# Substitutions in a minibinder against a Rhodocyclales cupin

The target is a cupin domain-containing protein from Rhodocyclales, or possibly one domain of it. The site is mostly β-strand, with a loop histidine and glutamine alongside, and the 82-residue binder meets it mainly through its fourth strand and first helix.

Target sequence: MDEEPKRSVITESTDAVVVMWHLLPGQRIRPHVHPNGQDTWIVMSGSGDYSPCDGVTTTPISCGQIVVAHSGQVHGVLNNTNEPLQILSVVCPANAGYVLA

Starting binder: GKVVRFRVRPSDPIVEFELDEFPDLTVTYNRETNILTIRPKDPDDEISPEEFIEAAGIAVFAANYIYDNEDAEEDVEEELIV

Predicted starting complex, target first:
């Protein structure tokens, strides 16, 4: 049983990291911040339980929604459904940092 | 250029973006969750990938503008040319 979601790199340069996250049921992207950059998530398919800036409350997200996590804003997601969740992620700049919430 | 209109009310986390080029879309931004939602106004309609991406670019631009200017204590109406 693989606890870490699959991360498919589309491109990675000093300007940006563009990846697709593939979350199986029960997998999650842990709530975190980028101290020096923005992470933009586009939900490409599926749905999940999103952890917004306050880190405490959660709200559903699904295909057709976009998360714009500015520098220092908490974002995470749990696939609490029975279907795969696919999220396109764009982090700008590439060295935005990563700090667990 | 492309025009987006919106009003930010400090007490309301939801901002509706009116995109002149896409009058048939409902576009909202939740300032508390950072979620943008792009949907056809008619639930029987579909949004093409090109339509979604064009609207998304305008919506993200407006969301970033709001973030950069988030100190308003009164209602603010904006019209941006993207």
């Amino acid at each position: 049983m693989d606890e870490e979601p699959k991360r498919s790199v589309i491109t990675e340069s000093t300007d940006a990291v563009v990846v697709m996250w593939h979350l199986l049921p029960g997998q999650r992207i842990r709530p975190h911040v980028h101290p020096n950059g923005q992470d933009t998530w586009i939900v490409m398919s599926g749905s999940g339980d999103y952890s917004p800036c306050d880190g405490v409350t959660t709200t559903p997200i699904s295909c057709g929604q976009i998360v714009v996590a500015h520098s220092g804003q908490v974002h995470g997601v749990l696939n609490n459904t029975n279907e795969p969740l696919q999220i396109l992620s764009v982090v700008c700049p590439a060295n935005a940092g990563y700090v667990l919430a | 250029g492309k025009v987006v209109r919106f009003r930010v009310r400090p007490s309301d986390p939801i901002v509706e973006f009116e995109l002149d080029e896409f009058p048939d879309l409902t576009v909202t931004y939740n300032r508390e969750t950072n979620i943008l939602t792009i949907r056809p106004k008619d639930p029987d309609d579909e949004i093409s990938p090109e339509e979604f991406i064009e609207a998304a670019g305008i919506a993200v631009f407006a969301a970033n503008y709001i973030y950069d200017n988030e100190d308003a204590e009164e209602d603010v109406e904006e019209e941006l040319i993207v």

All structures and effects here come from computation, and none has been measured. Each mutant is built on the current lead, meaning the best design so far, and compared with it.

## F52V and V60D

Carrying F52V and V60D, the binder is predicted to be greatly impaired. In the lead, helix residue F52 rests against target I42, G64 and I66, while V60 grazes target Q38 and V68. The mutant has no reliable bound structure, and either the smaller hydrophobe or the new charge could be responsible.

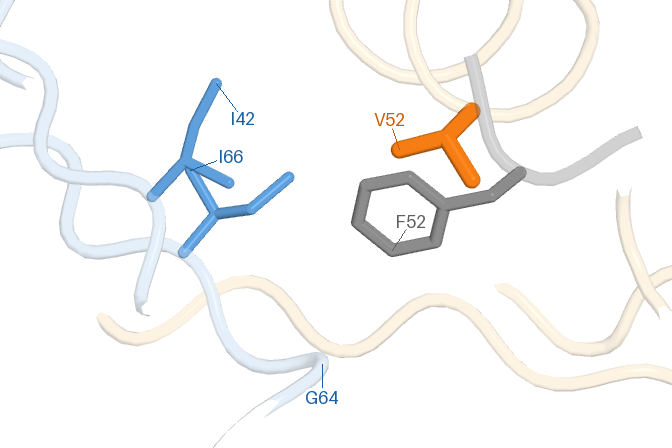
F52V near target I42, G64 and I66, with the old side chain gray, the new one orange and target residues blue. Dashes in these pictures mark polar contacts in a single prediction; the description keeps to bonds found in a majority of the models.

## T37L

T37L in the binder's strand strongly disfavors predicted binding. Threonine both touches and hydrogen-bonds to target Q65. Leucine keeps the touch but has no polar group, which suggests that the hydrogen bond matters.

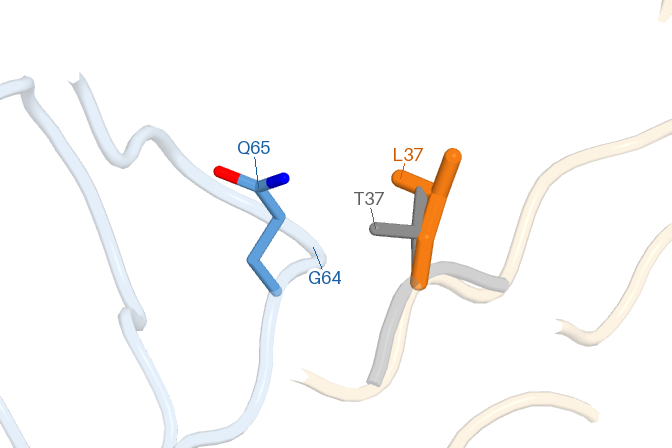
T37L beside target G64 and Q65.

## Y67M

Versus the current lead, the Y67M mutant is predicted to be the weaker binder. Both side chains reach from the helix to target H70. A flat ring may suit the histidine better than a flexible chain, though the contacts alone don't explain the drop.

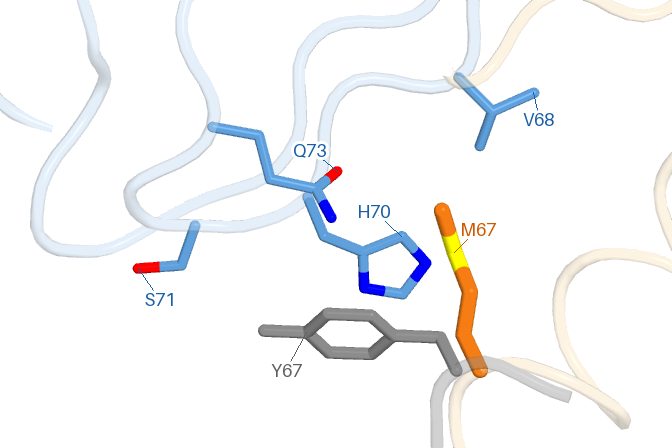
Y67M with target V68, H70 and Q73.

## L36R and Y67W

Computed affinity following L36R and Y67W turns out much lower. R36 preserves the backbone pairing with target I66 and still lies against I66 and V68, but brings a charge to that nonpolar surface, a plausible cost. W67 reaches target Q73 as well as H70, while binder T33 and N64 lose their hydrogen bonds to target Y50 and H70.

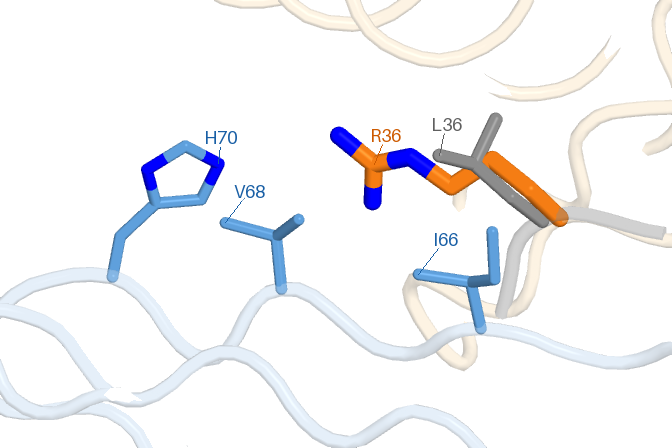
L36R with target I66, V68 and H70.

## T37Q and A56Q

With T37Q and A56Q, the interaction is expected to be strongly disfavored. Q37 still hydrogen-bonds to target Q65 but no longer nestles against it. On the helix, Q56 presses on target I66, which alanine only brushed, so crowding may contribute.

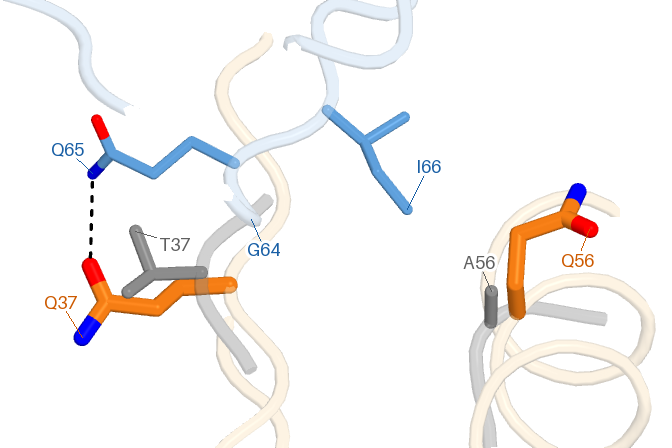
T37Q and A56Q near target G64, Q65 and I66.

## N34L and L36N

The modelled interaction suffers with N34L and L36N. Strand residue N34 pairs with the backbone of target V68 and hydrogen-bonds to Q73; leucine merely leans on Q73. N36 stays paired with target I66 but loses contact with V68. Swapping polar and nonpolar character probably mismatches one or both positions.

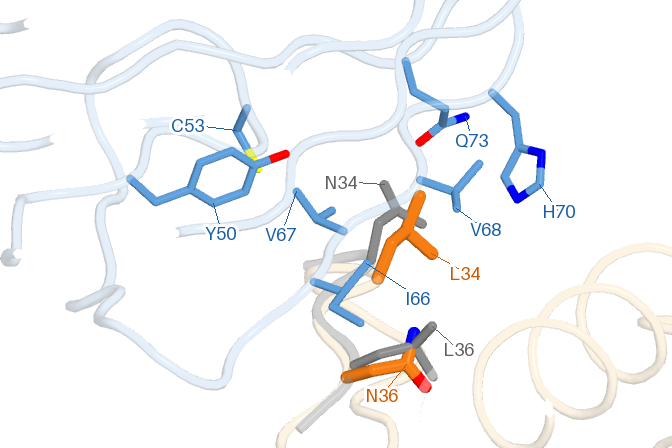
N34L and L36N with target I66, V68, H70 and Q73.

## T37N and A56N

Carrying T37N and A56N, the binder is far weaker in the prediction. The lead has T37 bonded to target Q65 and A56 just reaching I66, but the mutant finds no dependable placement. As with the glutamines, either larger amide could be the problem.

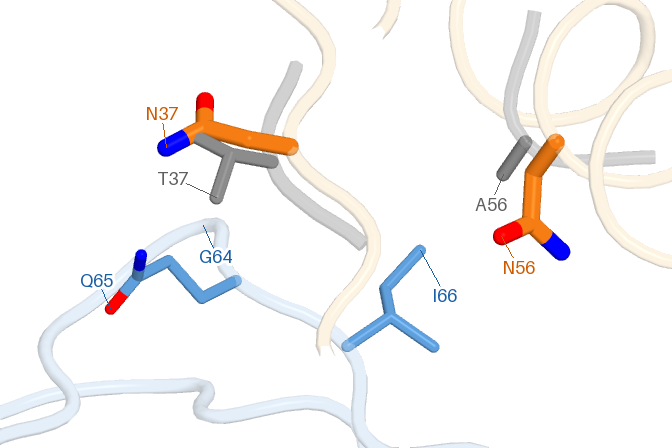
T37N and A56N near target G64, Q65 and I66.

## F52Y

F52Y in the binder's helix favors predicted binding. The ring keeps its place against target I42, G64 and I66, and the added hydroxyl hydrogen-bonds to the G64 backbone. The gain likely comes from adding a polar anchor without sacrificing packing. This mutant becomes the current lead.

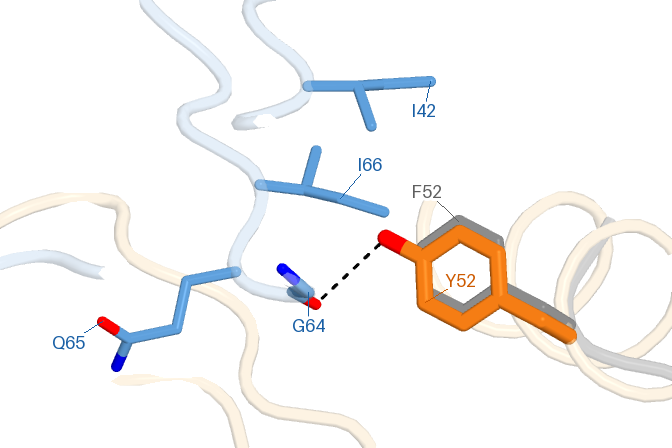
F52Y with target I42, G64, Q65 and I66.

## I35L and Y67V

Versus the current lead, the mutant with I35L and Y67V is predicted to bind less well. I35 spans target Y50, I61 and Q65, whereas leucine reaches only I61. V67 still meets target H70, but without a ring. Reduced coverage at either position could account for the decline.

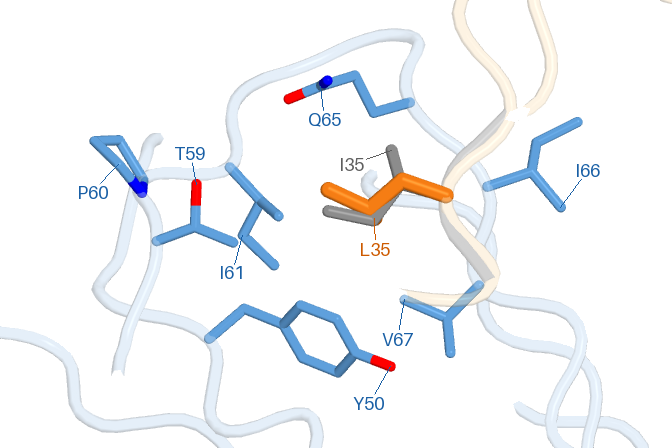
I35L near target Y50, I61 and Q65.

## L36I and I53L

Computed affinity following L36I and I53L is higher. I36 keeps its backbone pairing and side-chain contact with target I66 but lets go of V68, which binder V60 now touches. Neither residue at helix position 53 contacts the target consistently. Isoleucine's preference for strands and leucine's for helices may help, since the contacts offer no clear explanation. Both substitutions are carried forward.

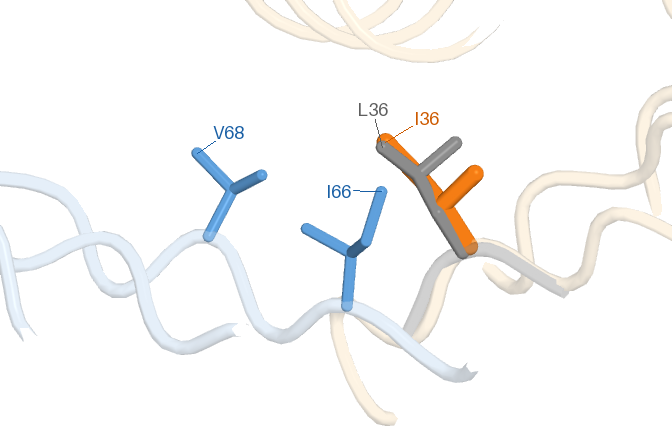
L36I with target I66 and V68.

## N34G and R39E

With N34G and R39E, the interaction is expected to be about unaffected. Glycine keeps the backbone pairing with target V68 but gives up the hydrogen bond to Q73. R39 only skims target S62 through Q65 in this lead, and glutamate makes no lasting contact. The two effects could be small or could cancel, and the lead stays.

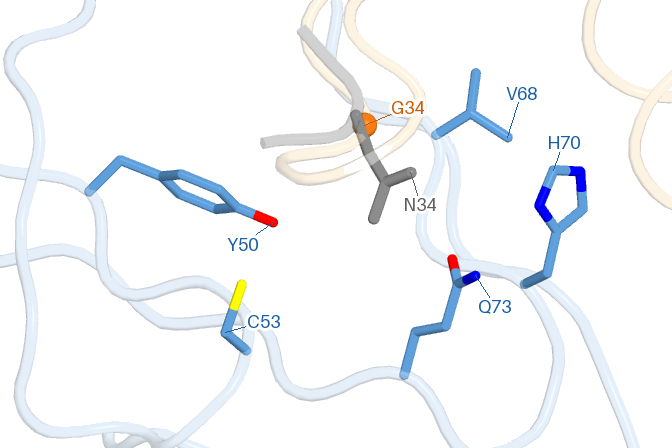
N34G near target V68, H70 and Q73.

## I35F and P49K

The modelled interaction benefits from I35F and P49K. F35 retains target Y50, I61 and Q65 and extends to T59 and V67. K49 hydrogen-bonds to the backbone of target M44, where proline made no regular contact. Binder I38 also pairs with the target G64 backbone, lengthening the strand pairing. Either substitution could drive the gain, and both enter the current lead.

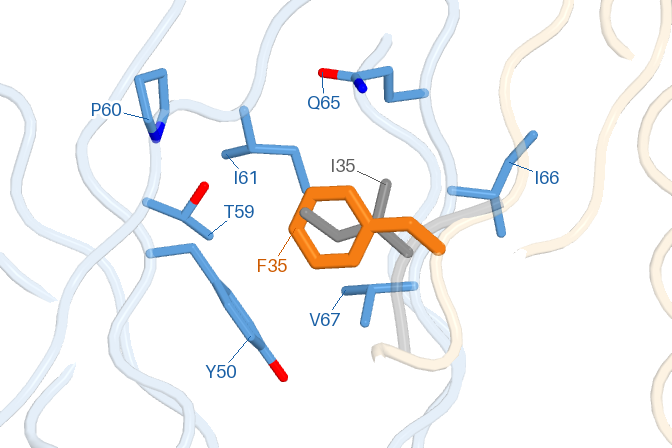
I35F with target Y50, T59, I61, Q65 and V67.

## N34G and F35I

Carrying N34G and F35I, the binder is impaired in predicted binding. Isoleucine covers only target Y50 and I61, and glycine drops the hydrogen bond to Q73 and one of two to the V68 backbone. Binder I38 also unpairs from target G64, so the cost may be spread along the strand.

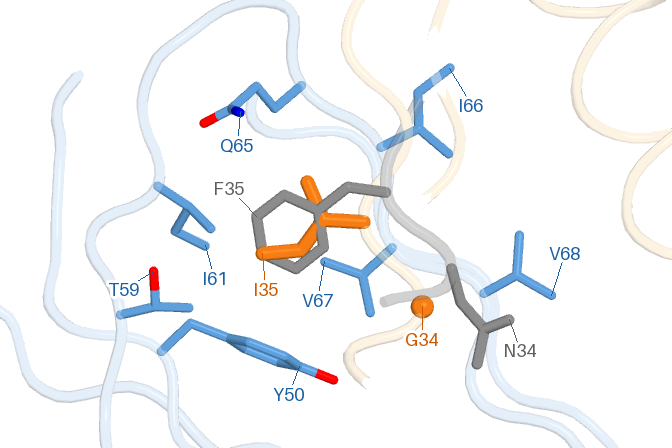
F35I and N34G near target Y50, I61, V67 and V68.

## E32D and N34G

Together, E32D and N34G strongly disfavor computed binding. Loop residue E32 has no consistent target contact in the lead, whereas N34 bonds to target V68 and Q73. No trustworthy complex emerges, and the lost asparagine is the likelier cause.

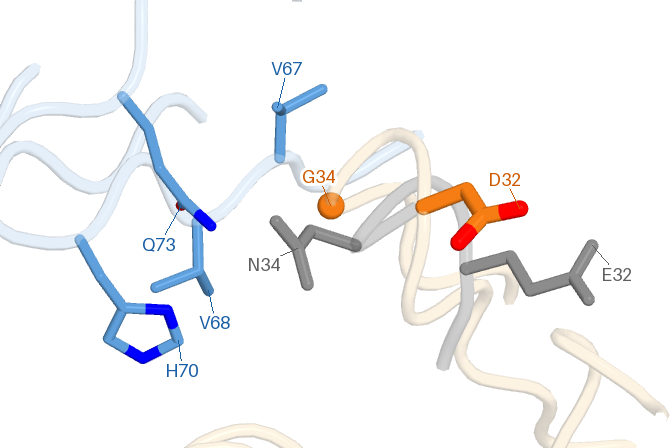
N34G and E32D near target V67, V68, H70 and Q73.

## N34G

Versus the current lead, N34G alone is predicted to give a much weaker binder. Again there is no reliable bound structure. Losing the side-chain hydrogen bonds and loosening the backbone may unsettle this end of the strand. Glycine was tolerated earlier alongside R39E, before F35 and K49 arrived, so its cost appears to depend on the surrounding sequence.

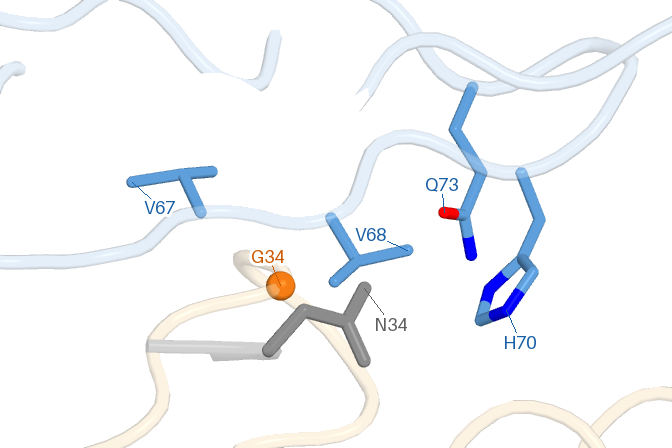
N34G near target V67, V68, H70 and Q73.

## T33L

Computed affinity following T33L is about unchanged. In the binder's loop, threonine only brushes target V67, while L33 rests on P52 and makes a backbone hydrogen bond to Y50. Binder F35 meanwhile loses target T59 and I61, which may offset those gains. The substitution is not kept.

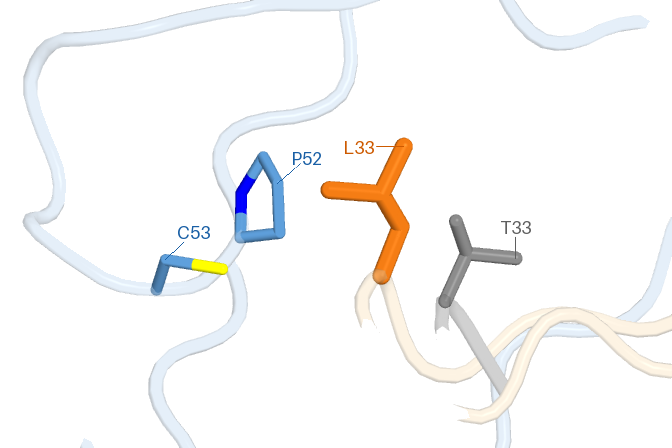
T33L beside target P52 and C53.

## N34G and E78V

With N34G and E78V, the interaction is expected to be heavily disfavored. G34 retains only the backbone pairing with target V68, and binder I38 loses both G64 and I66. Position 78, on the binder's fifth strand, has no persistent target contact either way. Glycine alone is enough to explain a drop this large.

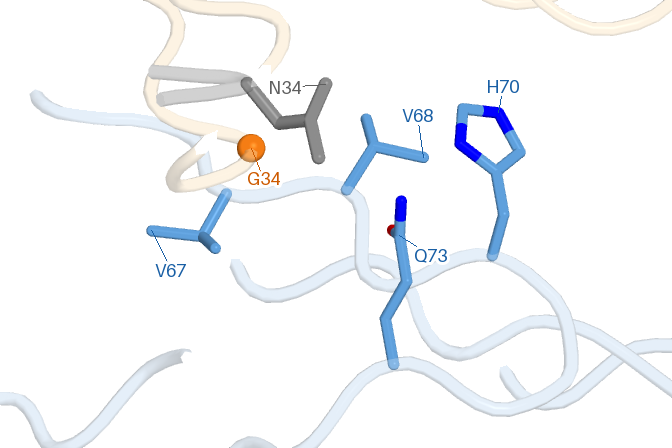
N34G with target V67, V68, H70 and Q73.

## T37S

The modelled interaction is essentially unaffected by T37S. Serine keeps the hydrogen bond to target Q65 but loses the packing against it. Taken with T37L, this suggests that the small side chain's hydroxyl matters more than its methyl. The lead keeps threonine.

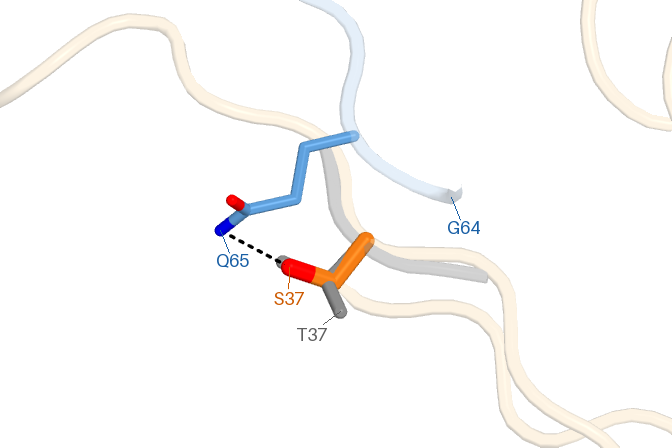
T37S beside target G64 and Q65.

## A56L

Carrying A56L, the binder is predicted to be severely impaired. Alanine sits against target I66, and leucine reaches I42 as well. However, binder I38 and R39 lose their hydrogen bonds to the target G64 backbone, and K49 loses its bond to M44. The extra bulk probably wedges the partners apart, which would also fit the glutamine and asparagine mutants.

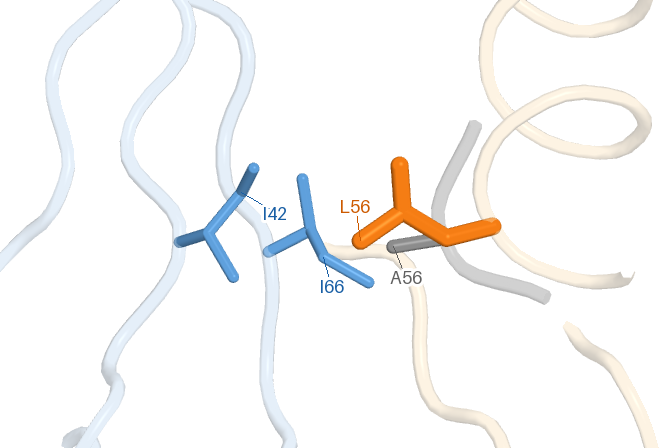
A56L near target I42 and I66.

## The final design

The best design carries I35F, L36I, P49K, F52Y and I53L. It is predicted to bind far better than the start, with a confidently modelled interface.

Final binder: GKVVRFRVRPSDPIVEFELDEFPDLTVTYNRETNFITIRPKDPDDEISKEEYLEAAGIAVFAANYIYDNEDAEEDVEEELIV

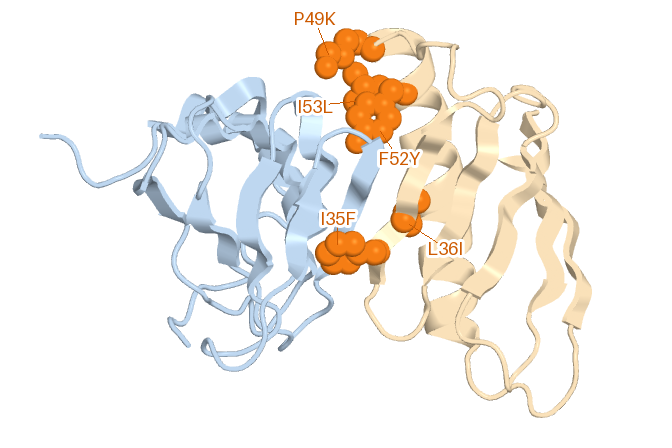
The final complex, with the target pale blue, the binder pale orange and the side chains that differ from the start as orange spheres.

## What this target wants from a binder

The predictions favor a strand whose positions 34, 36 and 38 pair with the backbones of target V68, I66 and G64. Along it, they prefer asparagine at 34 to reach target Q73, a β-branched hydrophobe at 36 over I66, and threonine or serine at 37 for Q65. Phenylalanine at 35 spreads across target Y50, T59, I61, Q65 and V67.

On the helix, they favor tyrosine at 52, which packs around target I42 and I66 while bonding to the nearby backbone, with alanine at 56 and tyrosine at 67 against H70. In the final model, K49 bonds to the target M44 backbone and L53 rests on I42 and M44. These two, like F35 and I36, arrived in paired substitutions, so their individual contributions are uncertain.

The predictions argue against glycine at 34 in the final sequence, leucine at 37, methionine at 67 and bulk at 56. With less certainty, they also discourage polar or charged side chains at 36 and a charge at 60.